The target was the SpoIIAA-like protein from Thiomicrorhabdus, shown here as a sequence that may be one domain of it. The binder was a nanobody, numbered sequentially along the chain rather than by an antibody scheme.

Target sequence: MGFTLHRDDENNLLHAHYEKETSYQDRIDLLDQLIEVLKIQPMMNVLINVSEAESHMSDDEQLEYGKRLARHAHYFLRNKTAIVKKHHNPHPFILVSAYAEGLDSIVEFSKVTEALAWINGEIS

Starting binder sequence: QVQLVESGGGLVQSGDSLRLSCTASGRNVGLKPMGWYRQAPGKRRELVADINSDGIAAYADSVKGRFTISRDNTKDTVYLQMNSLKPEDTAVYYCNALDPEYDEDYWGKGTQVTVSS

The predicted pose of the binder on its target:
């Protein structure tokens, strides 16, 4: 249960992966850990793979997660953040885009290979 | 409180150069991470260049090799030297400074850069 977070300094990339059984607290803990890394290395890119997570946040949880993210949105302005997910429902990271007037630094993908290509500047 | 004042925008021809400046003032800002962003009409705002507190720079692929970010810490000023300008570089350019100590960031008002062919 939970998530994994792997720091790949060679590729300037922070890998986050949600496991099948992910709690709301796991999502908060991951966000807080990402922010602590970005406080020190604000240019490190981020890949968040939520495609294997089978649990869903309630509407109230999504709103509260989004508020927490919006308060710290400025840590996601100097890097690329890729979110890999199965579903078309917007991820709460959309609030970062609204904060930064549609900043093109956070993008959703259906496949890890597409996300990595975008992070590495191989596709737009 | 931190205030960012931008200058150096204008209308130029393709192939020309411009130098943007962004000076931070107010609360002593020290060596904060600072960067330049741009937004063209109908497009999302994008990172152009960033310089960390240690002076390490990063660039968007579209400007790498043409633009250079630098800083003068004695003046709390960040510069963007823009060479070989293209019409695609036409945008409002914004300065941003990150302040992790207070969990805040700051934006300038933006300066227009227009590159005609």
């Amino acid at each position: 249960m939970g998530f994994t977070l792997h720091r790949d300094d060679e590729n300037n990339l922070l890998h986050a992966h949600y496991e099948k059984e992910t709690s709301y607290q796991d999502r908060i803990d991951l966000l807080d850990q990402l922010i602590e890394v970005l406080k020190i290395q604000p240019m490190m890119n981020v890949l968040i793979n939520v495609s294997e997570a089978e649990s869903h946040m309630s509407d109230d949880e999504q709103l509260e997660y989004g508020k927490r993210l919006a308060r710290h949105a400025h840590y996601f302005l100097r890097n690329k953040t890729a979110i890999v997910k199965k579903h078309h429902n917007p991820h709460p990271f959309i609030l970062v885009s609204a904060y930064a007037e549609g900043l093109d630094s956070i993008v959703e993908f259906s496949k890890v290979t597409e996300a990595l290509a975008w992070i590495n500047g191989e596709i737009s | 409180q931190v205030q960012l004042v931008e200058s150096g925008g204008g209308l130029v021809q393709s192939g020309d150069s411009l130098r943007l400046s962004c000076t931070a003032s107010g609360r002593n800002v020290g060596l904060k991470p600072m960067g330049w962003y741009r937004q063209a009409p109908g497009k999302r705002r994008e990172l152009v260049a960033d310089i960390n507190s240690d002076g390490i720079a990063a660039y968007a692929d579209s400007v790498k090799g043409r633009f250079t970010i630098s800083r003068d810490n004695t003046k709390d000023t960040v510069y963007l030297q823009m060479n070989s300008l293209k019409p695609e570089d036409t945008a409002v350019y914004y300065c941003n400074a990150l302040d992790p100590e207070y969990d805040e960031d700051y934006w300038g008002k933006g300066t227009q850069v227009t590159v005609s062919s």

All structures here were modelled, and every shift in binding was a computed estimate, not a laboratory result.

In its modelled pose, the starting binder lay across target helix residues K39, I40, H72, H74 and Y75 and loop residues P42, M43, L77, R78 and E101 to D104. From CDR1, binder P33 rested against target P42 and R78, and its backbone hydrogen-bonded to R78. From CDR2, binder D50 formed a salt bridge with R78, while N52 lay against M43. From CDR3, binder N96 hydrogen-bonded to R78, L98 sat against H74 and Y75, D103 hydrogen-bonded to both of those residues, and D105 touched H74 and hydrogen-bonded to Y99. In the framework, binder R45 paired with target E101, and Y37, R44, L47 and W107 added further contacts. This was the first parent sequence.

Trial 1

Following G30S + K32Y + M34F + D105E, the binder was predicted to bind the target less tightly. The parent sequence stayed as it was. In CDR1, binder G30 and K32 had no steady target contact and M34 only grazed R78; in CDR3, D105 lay against H74 and hydrogen-bonded to Y99. The new side chains could not be placed reliably. D105E kept the negative charge but lengthened the side chain, which may have disturbed a close fit, though four edits came together and none can be singled out.

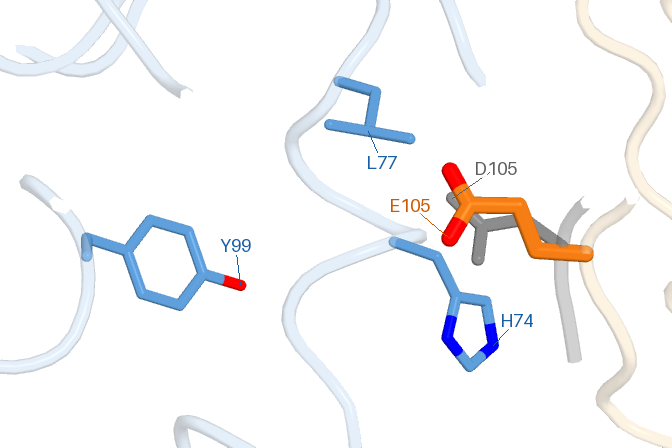
Close-up of D105E, with the old side chain gray, the new one orange and target residues H74, L77 and Y99 blue. Each close-up shows one of several predicted models, with close polar atoms joined by dashes; the text follows the consensus of the predictions, so the two can differ.

Trial 2

Note re P33L + P100A: this pair was predicted to weaken affinity for the target, so neither edit was carried forward. Binder P33, in CDR1, had rested against target P42 and R78; P100, in CDR3, had lightly touched K39 and Y75. No dependable pose showed what replaced those contacts. Both edits removed a rigid proline, and a looser backbone is one possible reason, but the two effects were not separated.

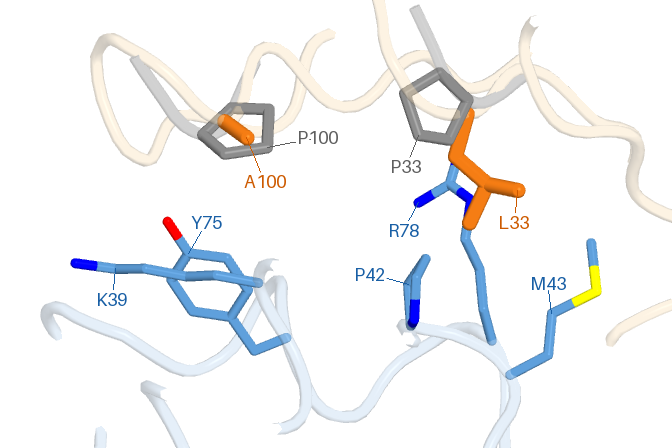
Close-up of P33L and P100A laid onto the earlier design's pose, with target residues K39, P42, M43, Y75 and R78.

Trial 3

A97Y + E104Y likely made the binder, relative to the parent sequence, a looser binder, by prediction. The parent was kept. Both positions are in CDR3, where binder A97 had brushed target R78 and E104 had brushed H74. The modelled position of the tyrosines was too uncertain to read new contacts from. Their bulk may have crowded the loop, but the pair leaves open which one mattered.

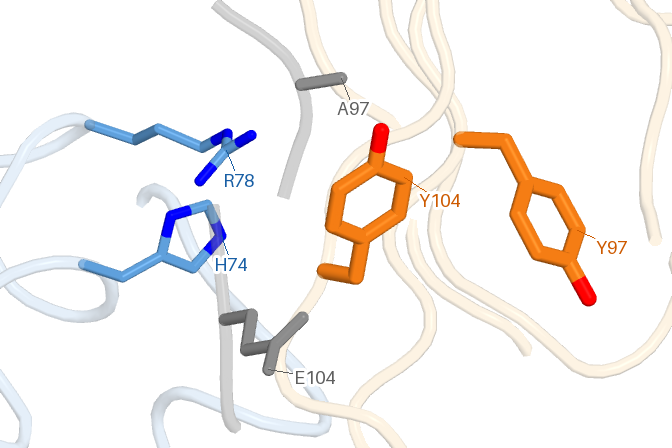
Close-up of E104Y and A97Y, with target residues H74 and R78.

Trial 4

On the matter of A58F + A97E, predicted binding suffered, and the parent sequence was unchanged. Binder A58, in CDR2, had made slight contact with target M43, and A97, in CDR3, with R78. Neither replacement had a trustworthy pose. An acidic side chain near R78 might have been expected to help on charge alone, so the contacts do not explain the result.

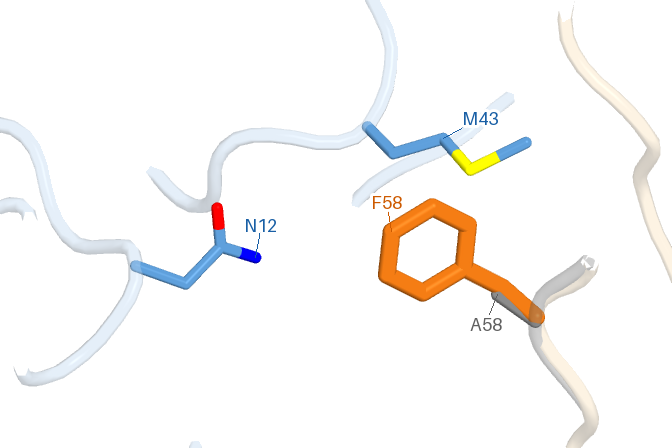
Close-up of A58F laid onto the earlier design's pose, with target residues N12 and M43.

Trial 5

Following N96E + L98Q, the binder was predicted to bind the target less tightly, and the parent was retained. In CDR3, binder N96 had hydrogen-bonded to target R78 through both its backbone and its side chain, while L98 had lain against H74 and Y75. Neither new side chain was placed with confidence. L98Q put a polar group where a greasy one had been, a plausible cost, but N96E may have contributed.

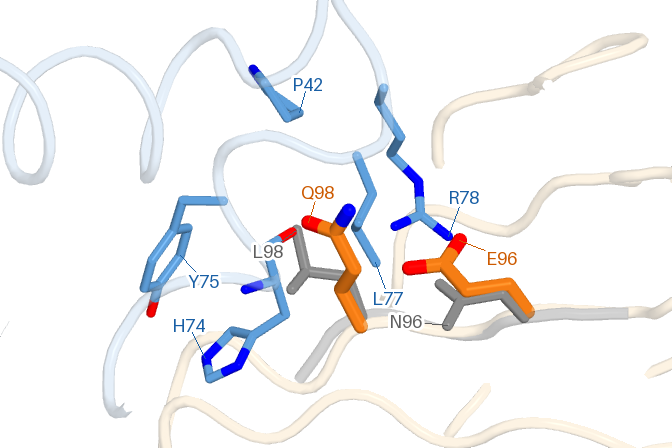
Close-up of L98Q and N96E laid onto the earlier design's pose, with target residues P42, H74, Y75, L77 and R78.

Trial 6

Note re L98A + P100F: this pair was predicted to weaken affinity for the target, and the parent sequence stood. Binder L98 had covered parts of target H74 and Y75, with P100 nearby in CDR3 just touching K39 and Y75. The new arrangement was not resolved. Alanine is much smaller than leucine and probably left less greasy surface to bury, though P100F could equally have been at fault.

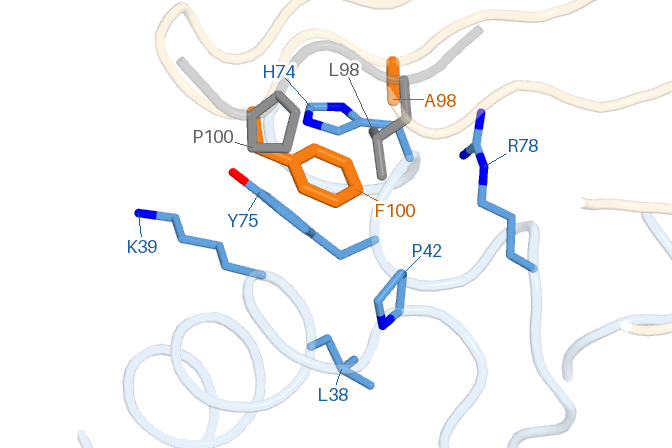
Close-up of P100F and L98A, with target residues L38, K39, P42, H74, Y75 and R78.

Trial 7

P100F, tried alone, likely made the binder, relative to the parent sequence, a looser binder, by prediction. It was not carried forward. Binder P100 had made only light contact with target K39 and Y75, and F100 had no reliable pose. With a single edit, the predicted loss belonged to this position. The larger, more flexible side chain probably suited this part of CDR3 less well than the compact proline.

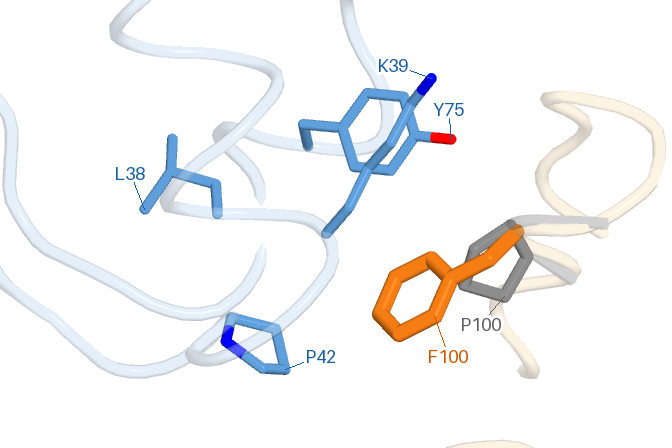
Close-up of P100F laid onto the earlier design's pose, with target residues L38, K39, P42 and Y75.

Trial 8

On the matter of G35R + A58F + L98A + D103Y, predicted binding suffered, and the parent remained in place. Binder G35 and A58 had only skimmed target R78 and M43, respectively. L98 had covered H74 and Y75, and D103 had hydrogen-bonded to the same two residues. None of the replacements was confidently placed. G35R brought a positive charge close to the positive R78, and D103Y removed a negative one; either could have hurt, but the four were not separated.

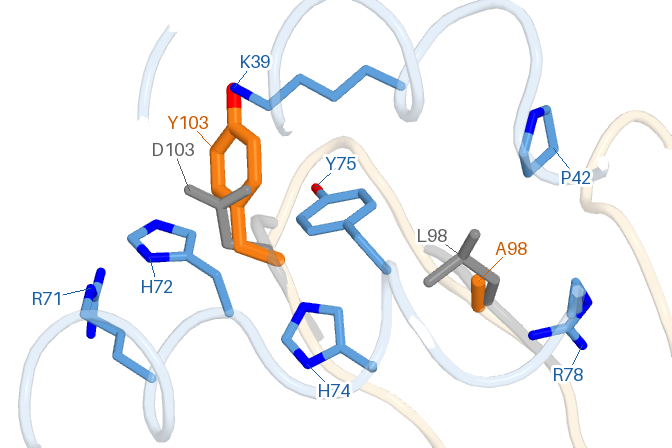
Close-up of D103Y and L98A laid onto the earlier design's pose, with target residues K39, P42, R71, H72, H74, Y75 and R78.

Trial 9

Following M34W + I56F, the binder was predicted to bind the target less tightly, leaving the parent sequence as before. Binder M34, in CDR1, had touched target R78 lightly, and I56, in CDR2, had done the same with M43. The new side chains had no dependable position. Both edits added aromatic bulk, which may not have fitted, but the pair does not show where the trouble lay.

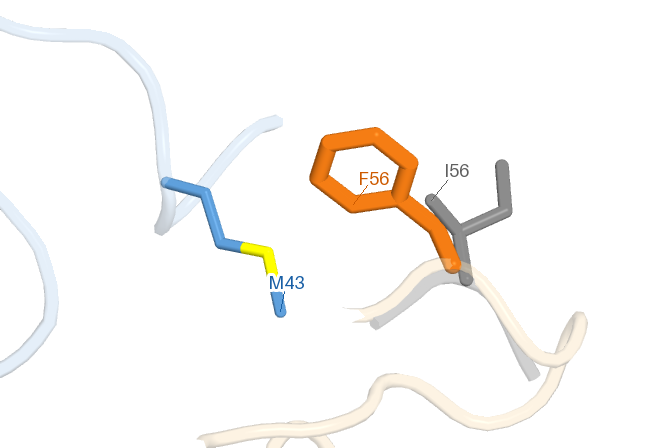
Close-up of I56F laid onto the earlier design's pose, with target residue M43.

Trial 10

Note re L31G + A58K: this pair was predicted to improve affinity for the target, and both edits passed into a new parent sequence. Binder position 31, in CDR1, had no steady target contact before or after. At position 58, in CDR2, the slight touch of alanine on target M43 became a fuller contact, and the K58 side chain hydrogen-bonded to the backbone of R78. The longer, polar-tipped lysine was the likelier source of the gain, although L31G was not tested apart from it.

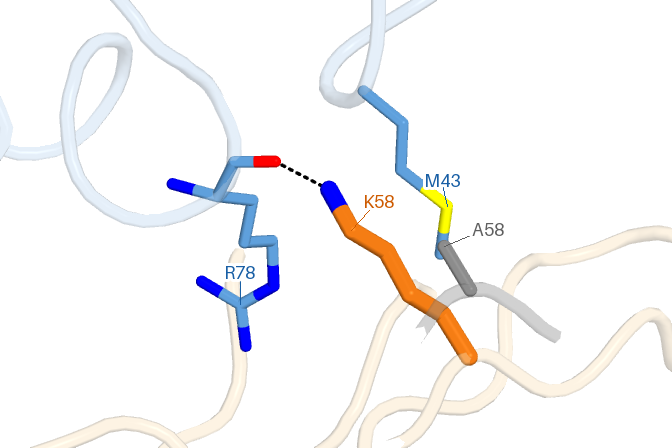
Close-up of A58K, with target residues M43 and R78.

Trial 11

P33L + D105I likely made the binder, relative to the parent sequence, a much looser binder, by prediction. The parent was kept. Binder P33 had rested against target P42 and R78, and D105 against H74. Neither replacement had a reliable pose. Both new side chains were greasy, and D105I also removed a negative charge, but the contacts do not show why the predicted loss was so large.

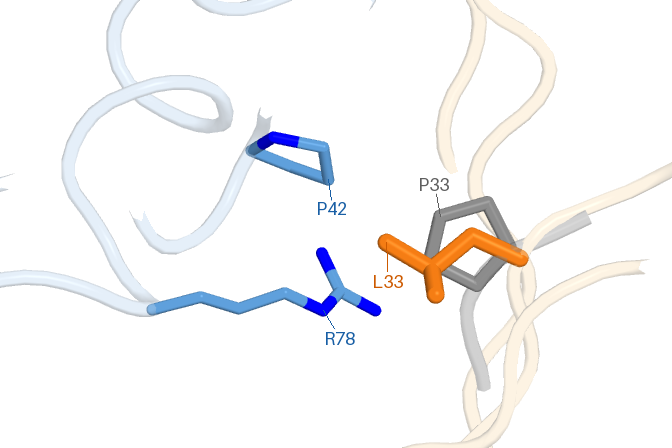
Close-up of P33L, with target residues P42 and R78.

Trial 12

On the matter of K32M + P33H + N52L + D105M, predicted binding improved, and all four edits entered the new parent sequence. Binder position 32 still had no steady target contact. H33 kept its backbone hydrogen bond to R78 and its contact with P42, and its side chain added a hydrogen bond to the backbone of K39. L52 reached P42 as well as M43, and M105 reached L77 as well as H74. Elsewhere, binder D103 gained a salt bridge with K39 but lost a hydrogen bond to H72, and K58 lost its hydrogen bond to R78. Greasy side chains at 52 and 105 plausibly suited greasy neighbors, but the gain cannot be divided among the four.

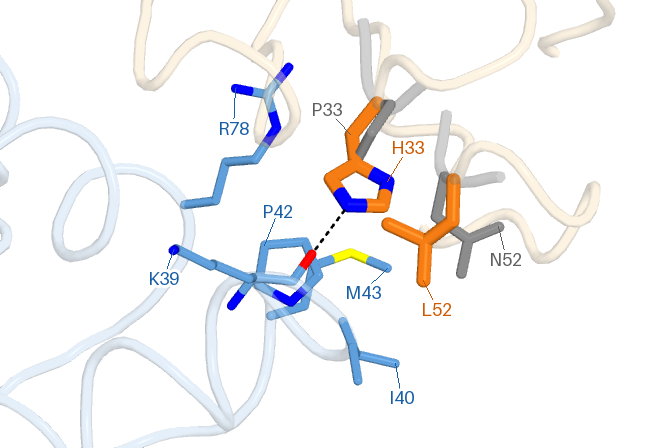
Close-up of P33H and N52L, with target residues K39, I40, P42, M43 and R78.

Trial 13

Following K58W, the binder was predicted to bind the target more tightly, and W58 joined the parent sequence. In CDR2, both K58 and W58 lay against target M43. Binder L47 gained contact with M43 while L52 lost it. The broad, greasy tryptophan probably covered the methionine better than a charged lysine, which no longer had its hydrogen bond to R78. As a lone edit, K58W accounted for the predicted gain in this background.

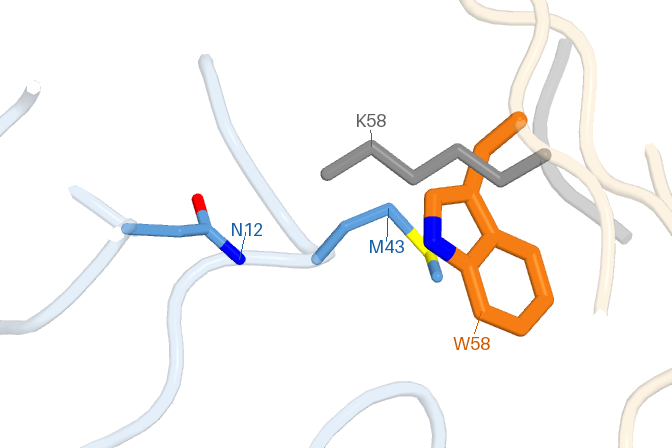
Close-up of K58W, with target residues N12 and M43.

Trial 14

Note re Y102E: this edit was predicted to leave affinity for the target about as it was, and it was not carried forward. Binder position 102, in CDR3, had no steady target contact with either residue. Exchanging an aromatic side chain for an acidic one therefore probably had little to act on.

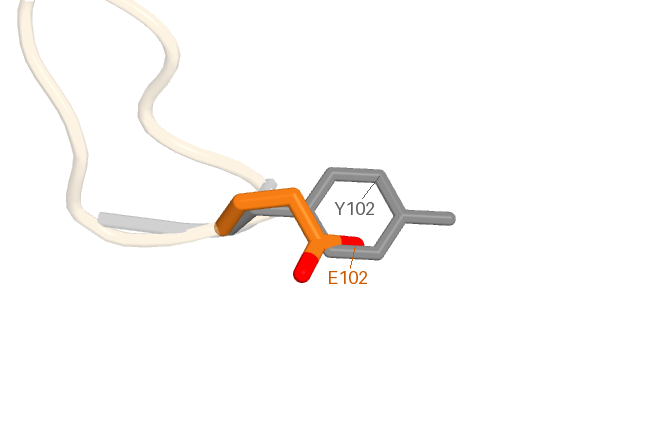
Close-up of Y102E, with no target residue close enough to be drawn.

Trial 15

N28T likely made the binder, relative to the parent sequence, neither appreciably tighter nor looser, by prediction. The parent was retained. Binder position 28, in CDR1, was without steady target contact before and after, which fits the small effect of exchanging one polar side chain for another.

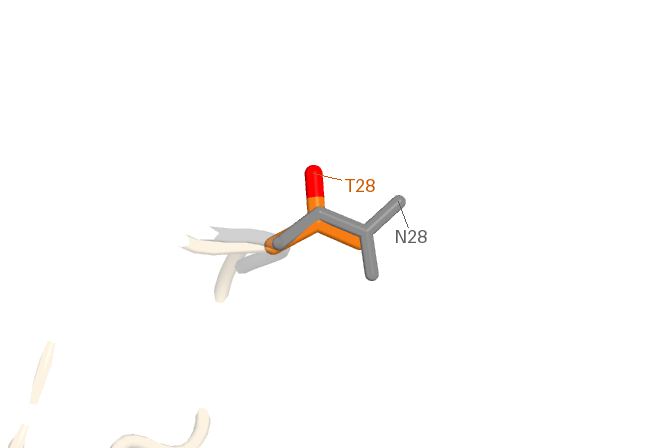
Close-up of N28T, with no target residue close enough to be drawn.

Overall best design

The best design overall was the parent sequence set in trial 13. It carried L31G, K32M, P33H, N52L, A58W and D105M relative to the start, and was predicted to bind far more tightly than the starting binder. Its modelled interface was only moderately certain.

Final binder sequence: QVQLVESGGGLVQSGDSLRLSCTASGRNVGGMHMGWYRQAPGKRRELVADILSDGIAWYADSVKGRFTISRDNTKDTVYLQMNSLKPEDTAVYYCNALDPEYDEMYWGKGTQVTVSS

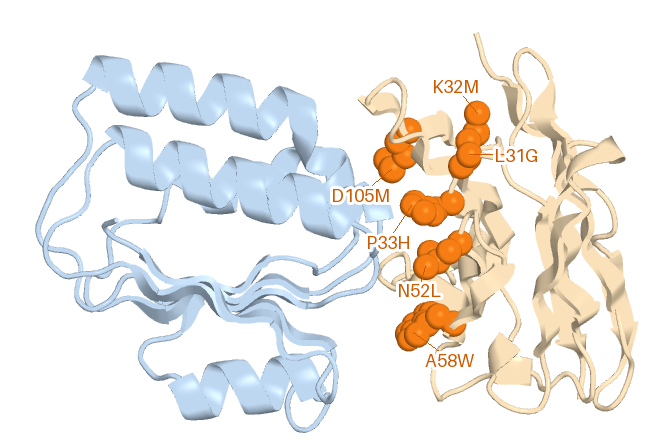
The whole final complex, with the target pale blue, the binder pale orange and the side chains that differ from the start shown as orange spheres.

What this target wants from a binder

The predictions favored a binder that answers target R78 with charge and hydrogen bonds and covers the greasy patch around P42 and M43. Binder D50 and N96 served R78 throughout the favored designs. At 58, a large side chain over M43 was favored: lysine first, then tryptophan. Phenylalanine appeared there only within losing combinations on the starting background, so it was not ruled out.

At 33, histidine, able to hydrogen-bond, came with a predicted gain, whereas leucine appeared in two losing pairs. Leucine at 52 and methionine at 105 arrived with that histidine, so their separate worth is unknown. Greasiness alone was not enough at 105, since isoleucine was part of the worst loss.

In CDR3, the predictions favored keeping L98 against H74 and Y75, and D103 near K39, H74 and Y75, though their replacements were tested only in combinations. The clearest warning was at 100, where phenylalanine in place of proline lost predicted affinity by itself. Positions 28 and 102, away from the target, tolerated their single edits and offered little to gain from those changes.